Biochemist: The target is a MobA-like NTP transferase domain-containing protein from Bacillales: MEAIVLAAGYSSRANAFKMTLPMGQMSVLEQTISKFEGLCSRVIVIAGFQAEIIQEEIAKIISKNSYSFHIKFVYNENFNQGMFHSIQKGCNEVNAPTFFITPGDCPLVKKETVQLLAKHKGDVVIPSFDYKGGHPIKLSSEVKQKILETNPESNLRMVLGGYEKQYMNVDDAGVLMDVDTPEDYRKAIDYNKALNFSK

The starting design is an 84-residue minibinder: HRSPANQLLAEAMEFFREILAAMIDAEISADQIREAWRDFKMQVKILAKAFDDVDWREFERDLRELERETERLTREHEREMARR

The predicted pose of the binder on its target:
Amino acid sequence: MEAIVLAAGYSSRANAFKMTLPMGQMSVLEQTISKFEGLCSRVIVIAGFQAEIIQEEIAKIISKNSYSFHIKFVYNENFNQGMFHSIQKGCNEVNAPTFFITPGDCPLVKKETVQLLAKHKGDVVIPSFDYKGGHPIKLSSEVKQKILETNPESNLRMVLGGYEKQYMNVDDAGVLMDVDTPEDYRKAIDYNKALNFSK
Amino acid sequence: HRSPANQLLAEAMEFFREILAAMIDAEISADQIREAWRDFKMQVKILAKAFDDVDWREFERDLRELERETERLTREHEREMARR
Repeated sequence: MEAIVLAAGYSSRANAFKMTLPMGQMSVLEQTISKFEGLCSRVIVIAGFQAEIIQEEIAKIISKNSYSFHIKFVYNENFNQGMFHSIQKGCNEVNAPTFFITPGDCPLVKKETVQLLAKHKGDVVIPSFDYKGGHPIKLSSEVKQKILETNPESNLRMVLGGYEKQYMNVDDAGVLMDVDTPEDYRKAIDYNKALNFSK
Repeated sequence: HRSPANQLLAEAMEFFREILAAMIDAEISADQIREAWRDFKMQVKILAKAFDDVDWREFERDLRELERETERLTREHEREMARR
């Protein structure tokens, strides 16, 4: 399997910076990509705004850790035209018959949840917690081809609307948690540190 | 009234200030905090260069003030952690 990690988000303040923030002994970005260890042969990181910051972070990750997957950095010069353009850029790099897509700021999903997703059948597999779909999502090569054939001005929801979505219910709130605001970061740090994961 | 660019840059600096507090509360190491500061400083300078309407005197003053505050809080945090 392969994974697309979207680090080209266009938060007007500090999108690249927030993914380099520490979370335990890793960055937010490293926490996110580490969930694919043992499941993916390659992780494709799509960068955009301030891509040099993401590129430097990837270099730090590679120098510090020996993951079983290869990390490929891809710059999307059209990052400002919306997330779908970054998704298409990542899909052009995918060779595996099934693959994951996740934002680079989703560091709290359990590795066990990603393992369950890897085994689940379907063209579109979405983890669900509290009746809400989250990340990562798992897609087939057929969906990849449809994404690549679709007008860049479209969006992923429109493409996925043509498929039967397989919602996989999980006991993992982390599938819904991203790190966007300082409040999100504080909550994410507390969640990651929680000794018993008390709620 | 600040220019639109300087307002955005001030919001980014406030974002970092809140993040710094969270890092200290979570007992993240002084070395990791210093690295996060260096990354933020580089990022916010790049962001500032993307605008035509930056008041560079105001920006540099605000950035220096945040740098001094960050250094002070990081040293205090480092000493506090060394006592444990």

Where do they meet?

Structural biologist: The structures and the effects on binding all come from computer models, with nothing measured. Binder helix 1 lies against target F17, L21, P22 and the stretch from T181 to K193. Binder helix 2 also touches F17 and P22, and extends across target F49, Q50, I53 and K60.

Biochemist: With the start as our working design, what do the binder mutations L8I and A22E do?

Structural biologist: L8 has no stable contact, while A22 rests on target Y185 and R186. The pair is expected to make little difference. I8 reaches target S12, and E22 forms a salt bridge with R186 as binder D25 loses its own, so one bridge may simply replace another.

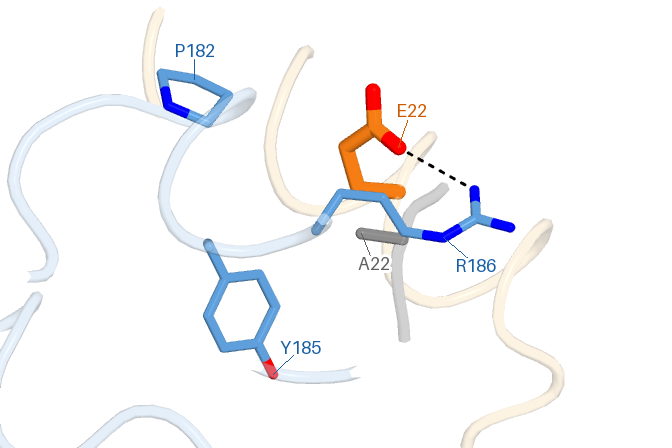
A22E beside target P182, Y185 and R186, with the old side chain gray, the new one orange and target residues blue. These views use one predicted model apiece and draw its polar contacts as dashes; a bond that most other predictions lack is treated as absent in the text.

Biochemist: What about E18N with E35Q?

Structural biologist: E18 touches target P182, and E35 pairs with target K60. Predicted binding stays level. N18 keeps its contact and Q35 only grazes K60, suggesting that neither negative charge is essential.

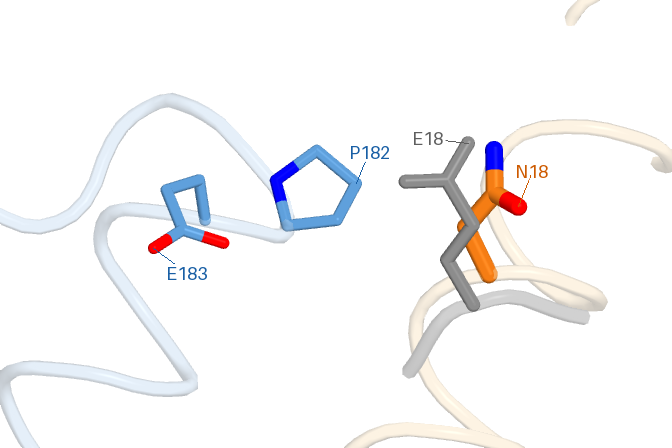
E18N near target P182 and E183.

Biochemist: And F15E?

Structural biologist: F15 sits against target A14, F17, T181 and P182. The mutation is expected to help, and it enters the working design. E15 keeps the P182 contact and forms salt bridges with target R13 and K18, while binder I19 gains contact with F17. A flexible side chain may suit this charged patch better than a bulky ring.

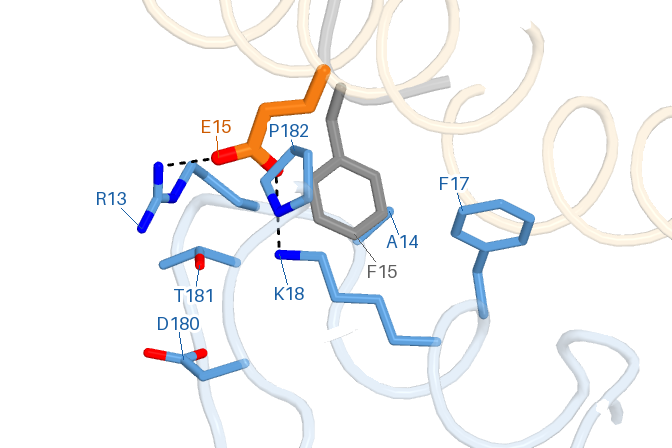
F15E among target R13, A14, F17, K18, T181 and P182.

Biochemist: How does a variant with E18R and M23R fare?

Structural biologist: E18 lies on target P182, and M23 against target P22 and Y185. This is expected to hurt badly. The binder can no longer be placed reliably, so there are no new contacts to interpret. Putting a charge into M23's hydrophobic spot is a plausible cause, but R18 could contribute.

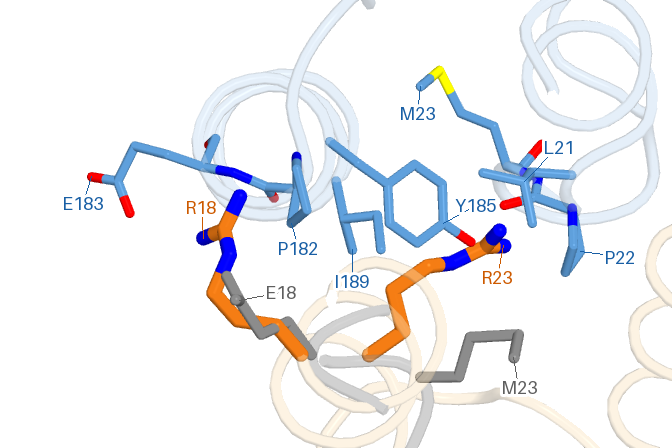
M23R and E18R overlaid on the earlier design's pose, near target P22, P182 and Y185.

Biochemist: What happens with A21Y and L47S?

Structural biologist: A21 only brushes target R186, whereas L47 now lies against target S12, R13 and F49. The expected effect is neutral. Y21 still hardly reaches R186, and S47 makes only glancing contact with F49 and Q50. Both positions seem peripheral.

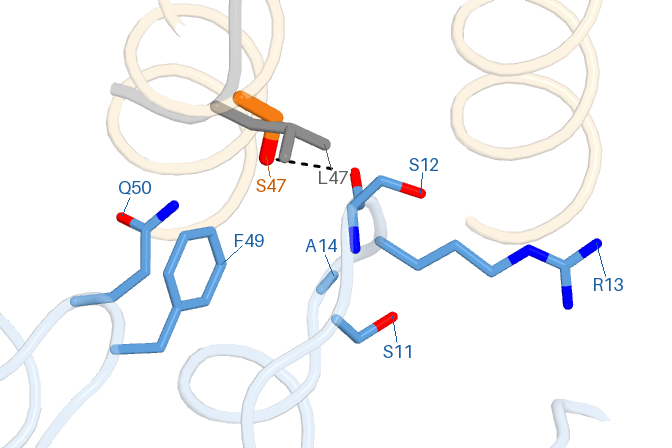
L47S near target S12, R13, F49 and Q50.

Biochemist: And F16I with L47V?

Structural biologist: Binder F16 leans on target F17, and L47 on S12, R13 and F49. Together the mutations are expected to hurt severely, leaving no dependable model of the complex. Since serine seems tolerated at 47, I suspect the loss of the F16 ring, although both new residues are beta-branched and could also weaken their helices.

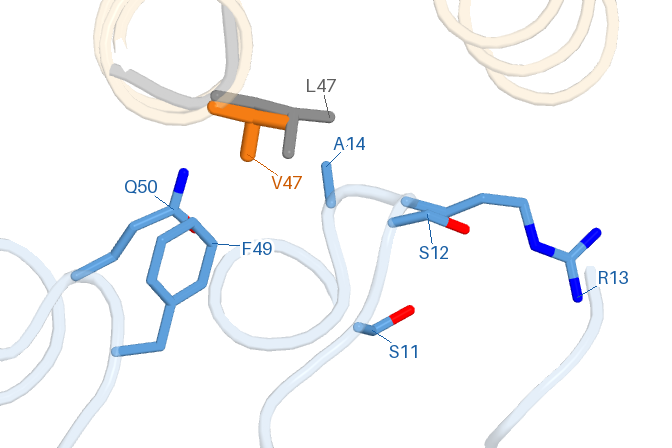
L47V overlaid on the earlier design's pose, near target S12, R13 and F49.

Biochemist: What do I19W and A36F do?

Structural biologist: I19 nestles among target F17, L21, P182 and Y185, while A36 skims F17, L21 and P22. This variant is expected to hurt. W19 trades F17 for target K18 and T181, F36 meets T20 and L21, and the binder shifts, costing E15 both salt bridges. The two rings together probably take more room than the original fit allows.

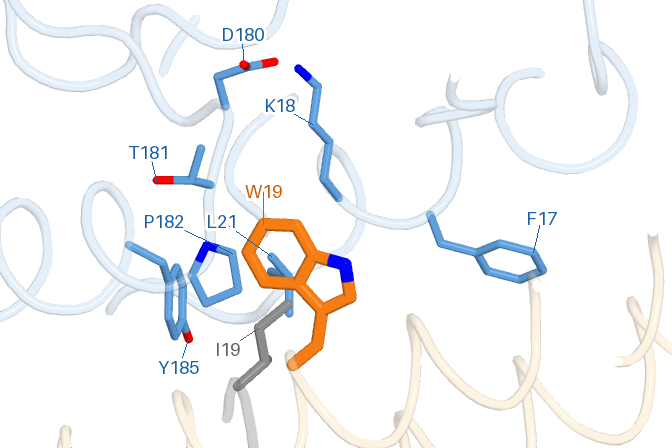
I19W among target F17, K18, L21, T181, P182 and Y185.

Biochemist: How about F16M with L47A?

Structural biologist: Again, F16 contacts target F17, and L47 contacts S12, R13 and F49. The combination is expected to hurt. M16 still reaches F17, but A47 scarcely touches Q50, and binder I46 loses its packing there. Methionine may be an incomplete substitute for the ring, though its effect can't be separated from alanine's.

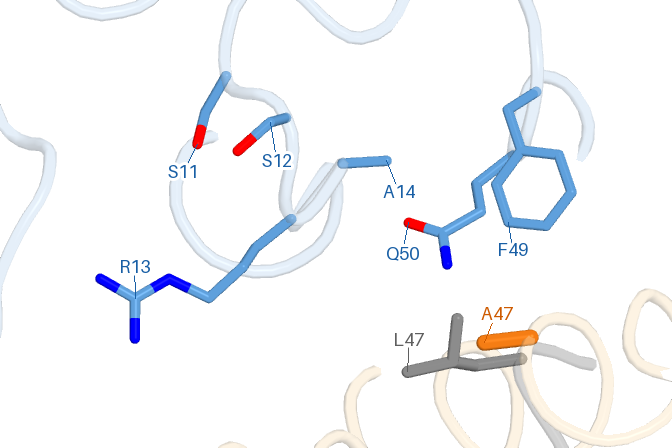
L47A near target S12, R13, F49 and Q50.

Biochemist: What does L47S do alone?

Structural biologist: It replaces the leucine lying on target S12, R13 and F49, and predicted binding is about the same. S47 just brushes S12, A14 and F49. The leucine's packing therefore looks dispensable, which points toward F16 as the sensitive position in those two paired variants.

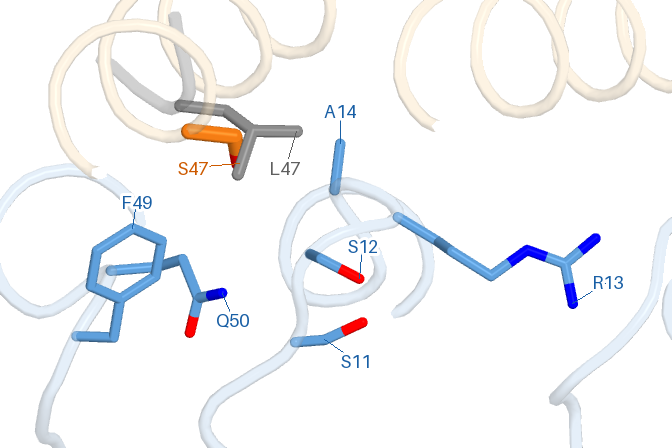
L47S beside target S12, R13, A14 and F49.

Biochemist: And E15M?

Structural biologist: E15 bridges to target R13 and K18 and touches P182. Little change is expected. M15 rests on F17 and P182 with neither salt bridge, so the benefit of F15E may owe more to removing the ring than to adding a charge.

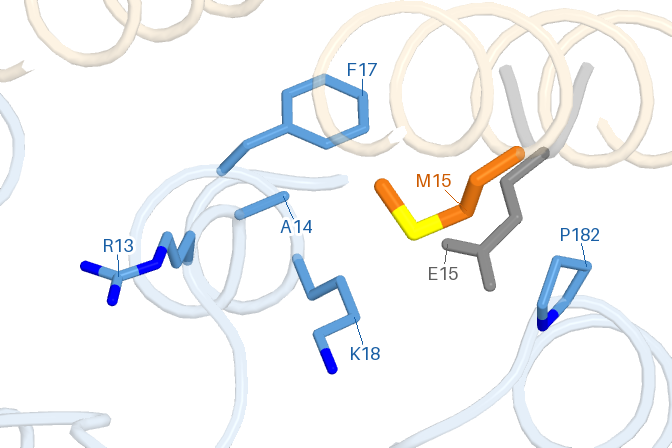
E15M among target R13, F17, K18 and P182.

Biochemist: What about E15Q?

Structural biologist: Starting from the same bridges to R13 and K18, this is also expected to be neutral. Q15 hydrogen-bonds to K18 and keeps P182. Several flexible side chains apparently serve here, and the working design retains E15.

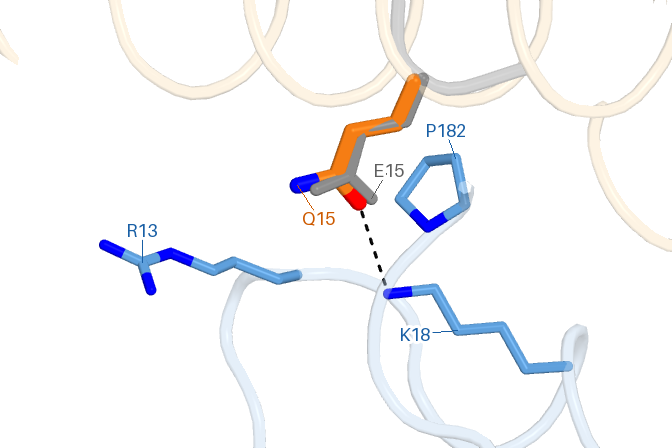
E15Q beside target R13, K18 and P182.

Biochemist: How do M42Y and L47F fare together?

Structural biologist: M42 sits on target I53, and L47 on S12, R13 and F49. They are expected to hurt. Y42 keeps I53 and F47 keeps S12 and F49, but binder I19 loses target F17. The added bulk may disturb how the helices settle, though neither ring can be singled out.

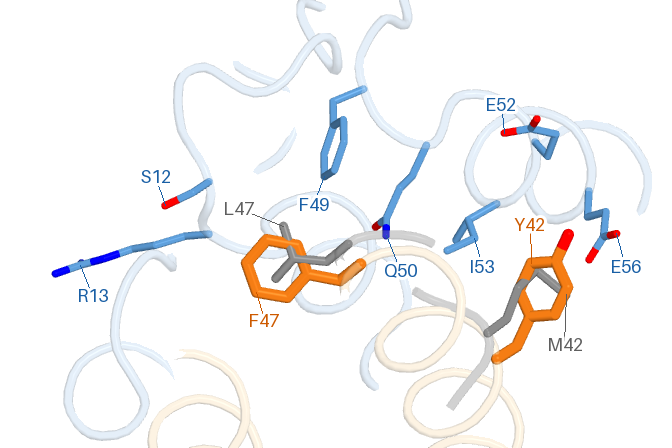
L47F and M42Y near target S12, R13, F49 and I53.

Biochemist: And D25E?

Structural biologist: D25 forms a salt bridge with target R186. No real change in binding is predicted. E25 makes the same bridge, presumably because arginine is flexible enough to meet either length.

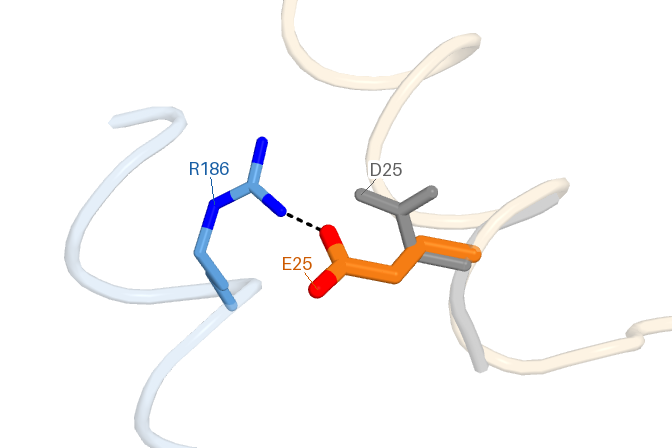
D25E beside target R186.

Biochemist: What comes of A22V with D39N?

Structural biologist: A22 touches target Y185 and R186, while D39 hydrogen-bonds to target T20 and lies near the negative E56. The pair is expected to help, and both join E15 in the working design. V22 offers more hydrophobic surface to the same neighbors, and N39 keeps the hydrogen bond without the charge repulsion. Either or both could explain the gain.

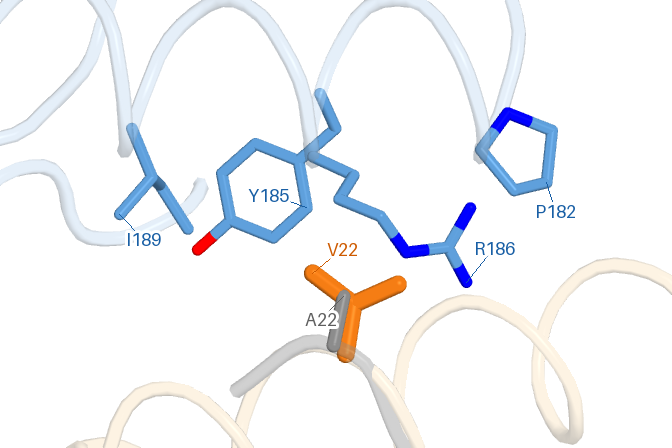
A22V near target P182, Y185, R186 and I189.

Biochemist: What about Q43A?

Structural biologist: Q43 contacts target N15, F17 and Q50, with hydrogen bonds to N15 and the F17 backbone, plus one from its own backbone to Q50. Alanine is expected to help, so the working design takes it too. A43 keeps the Q50 bond and rests on target A14, while binder L47 regains S12 and R13. A small residue may let the helix sit more comfortably, outweighing the lost hydrogen bonds.

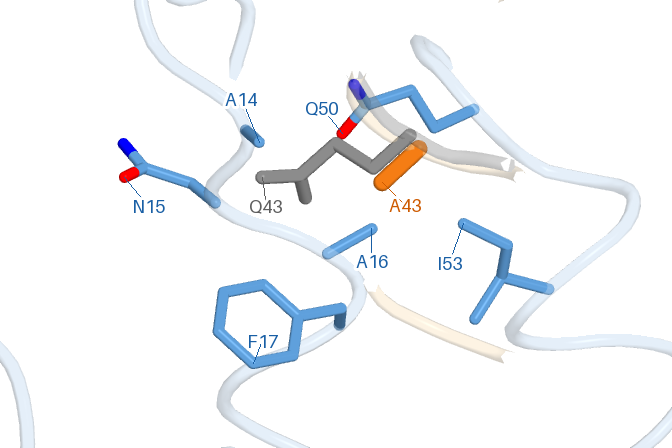
Q43A among target A14, N15, F17 and Q50.

Biochemist: And E15F with A43E?

Structural biologist: E15 pairs with target R13 and K18, and A43 meets A14 and Q50. These mutations are expected to hurt. F15 lies against F17, K18, T181 and P182, while E43 makes broad contact, including hydrogen bonds to the N15 and F17 backbones. The returning ring and a partly buried charge at 43 could each cost more than those contacts repay.

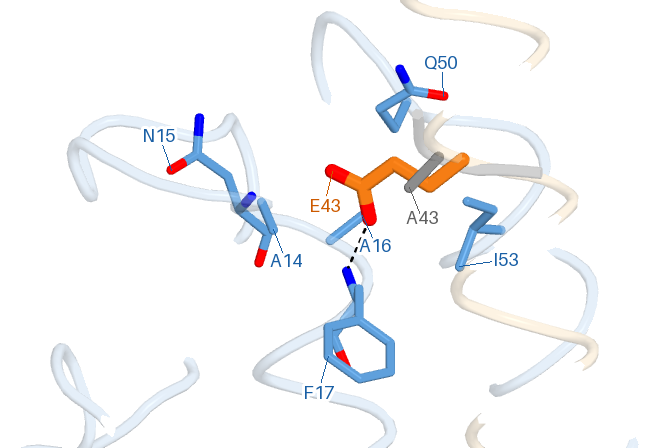
A43E among target A14, N15, A16, F17, Q50 and I53.

Biochemist: How does E18G with D25E compare?

Structural biologist: E18 touches target P182, and D25 pairs with R186. Binding is expected to hold steady. G18 nearly loses P182, but binder V22 picks it up and E25 preserves the bridge. The side chain at 18 seems to contribute little.

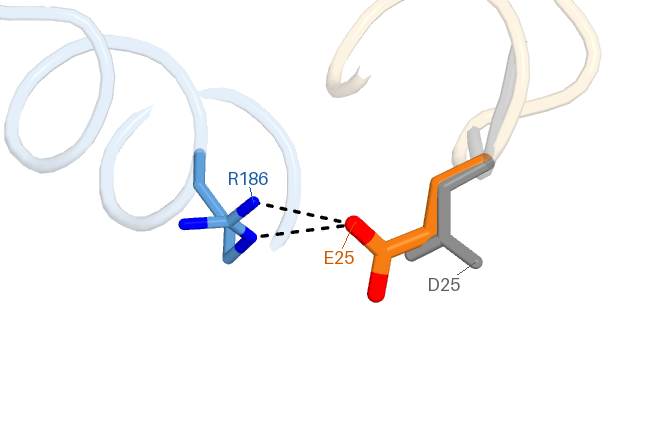
D25E next to target R186.

Biochemist: And E35R with V44I?

Structural biologist: E35 bridges to target K60, and V44 grazes target A14. The variant is expected neither to help nor to hurt, so the working design stands. R35 puts a positive charge near K60, and I44 has no lasting contact. The contacts don't explain why the reversal is tolerated, though exposure to water might soften it.

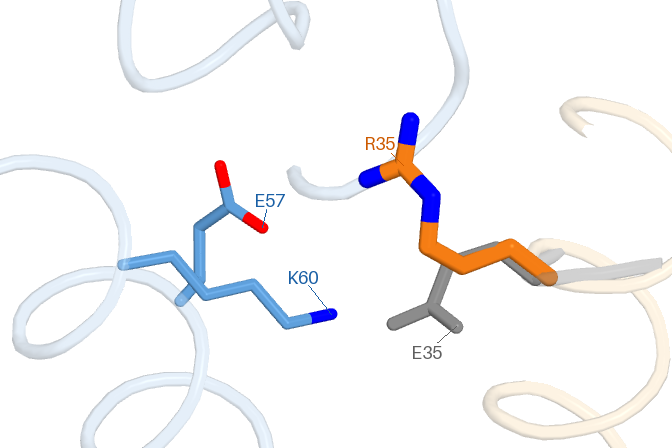
E35R near target E57 and K60.

Biochemist: Which design is best overall?

Structural biologist: The one carrying F15E, A22V, D39N and Q43A. It is predicted to bind far better than the start, with a confidently modelled interface. Its sequence is: HRSPANQLLAEAMEEFREILAVMIDAEISADQIREAWRNFKMAVKILAKAFDDVDWREFERDLRELERETERLTREHEREMARR

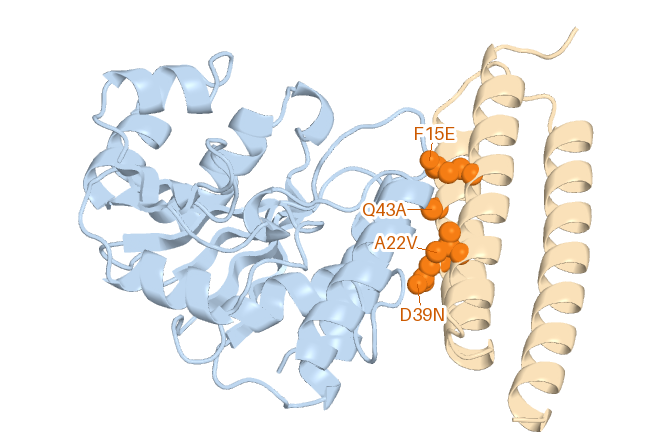
The whole final complex, with the target pale blue, the binder pale orange and side chains that differ from the start as orange spheres.

Biochemist: So what does this target want from a binder?

Structural biologist: The predictions favor a hydrophobic center, with binder F16, I19 and M23 covering target F17, L21, P22, P182 and Y185, although each was changed only alongside another mutation. Binder F40 also lies on F17 but was never varied.

Around that center, they favor a flexible residue such as glutamate, glutamine or methionine at 15, a small alanine at 43, and valine at 22 together with neutral asparagine at 39. Either acid at 25 pairs with target R186, and positions 18 and 35 accept several substitutions, as 47 accepts serine.

They argue against phenylalanine at 15 and glutamine at 43. With less certainty, because the mutations come in pairs, they also discourage glutamate at 43, replacing F16, arginines at 18 and 23, and large rings at 19 and 36 or at 42 and 47. On this surface, a comfortable fit appears to matter more than extra contacts.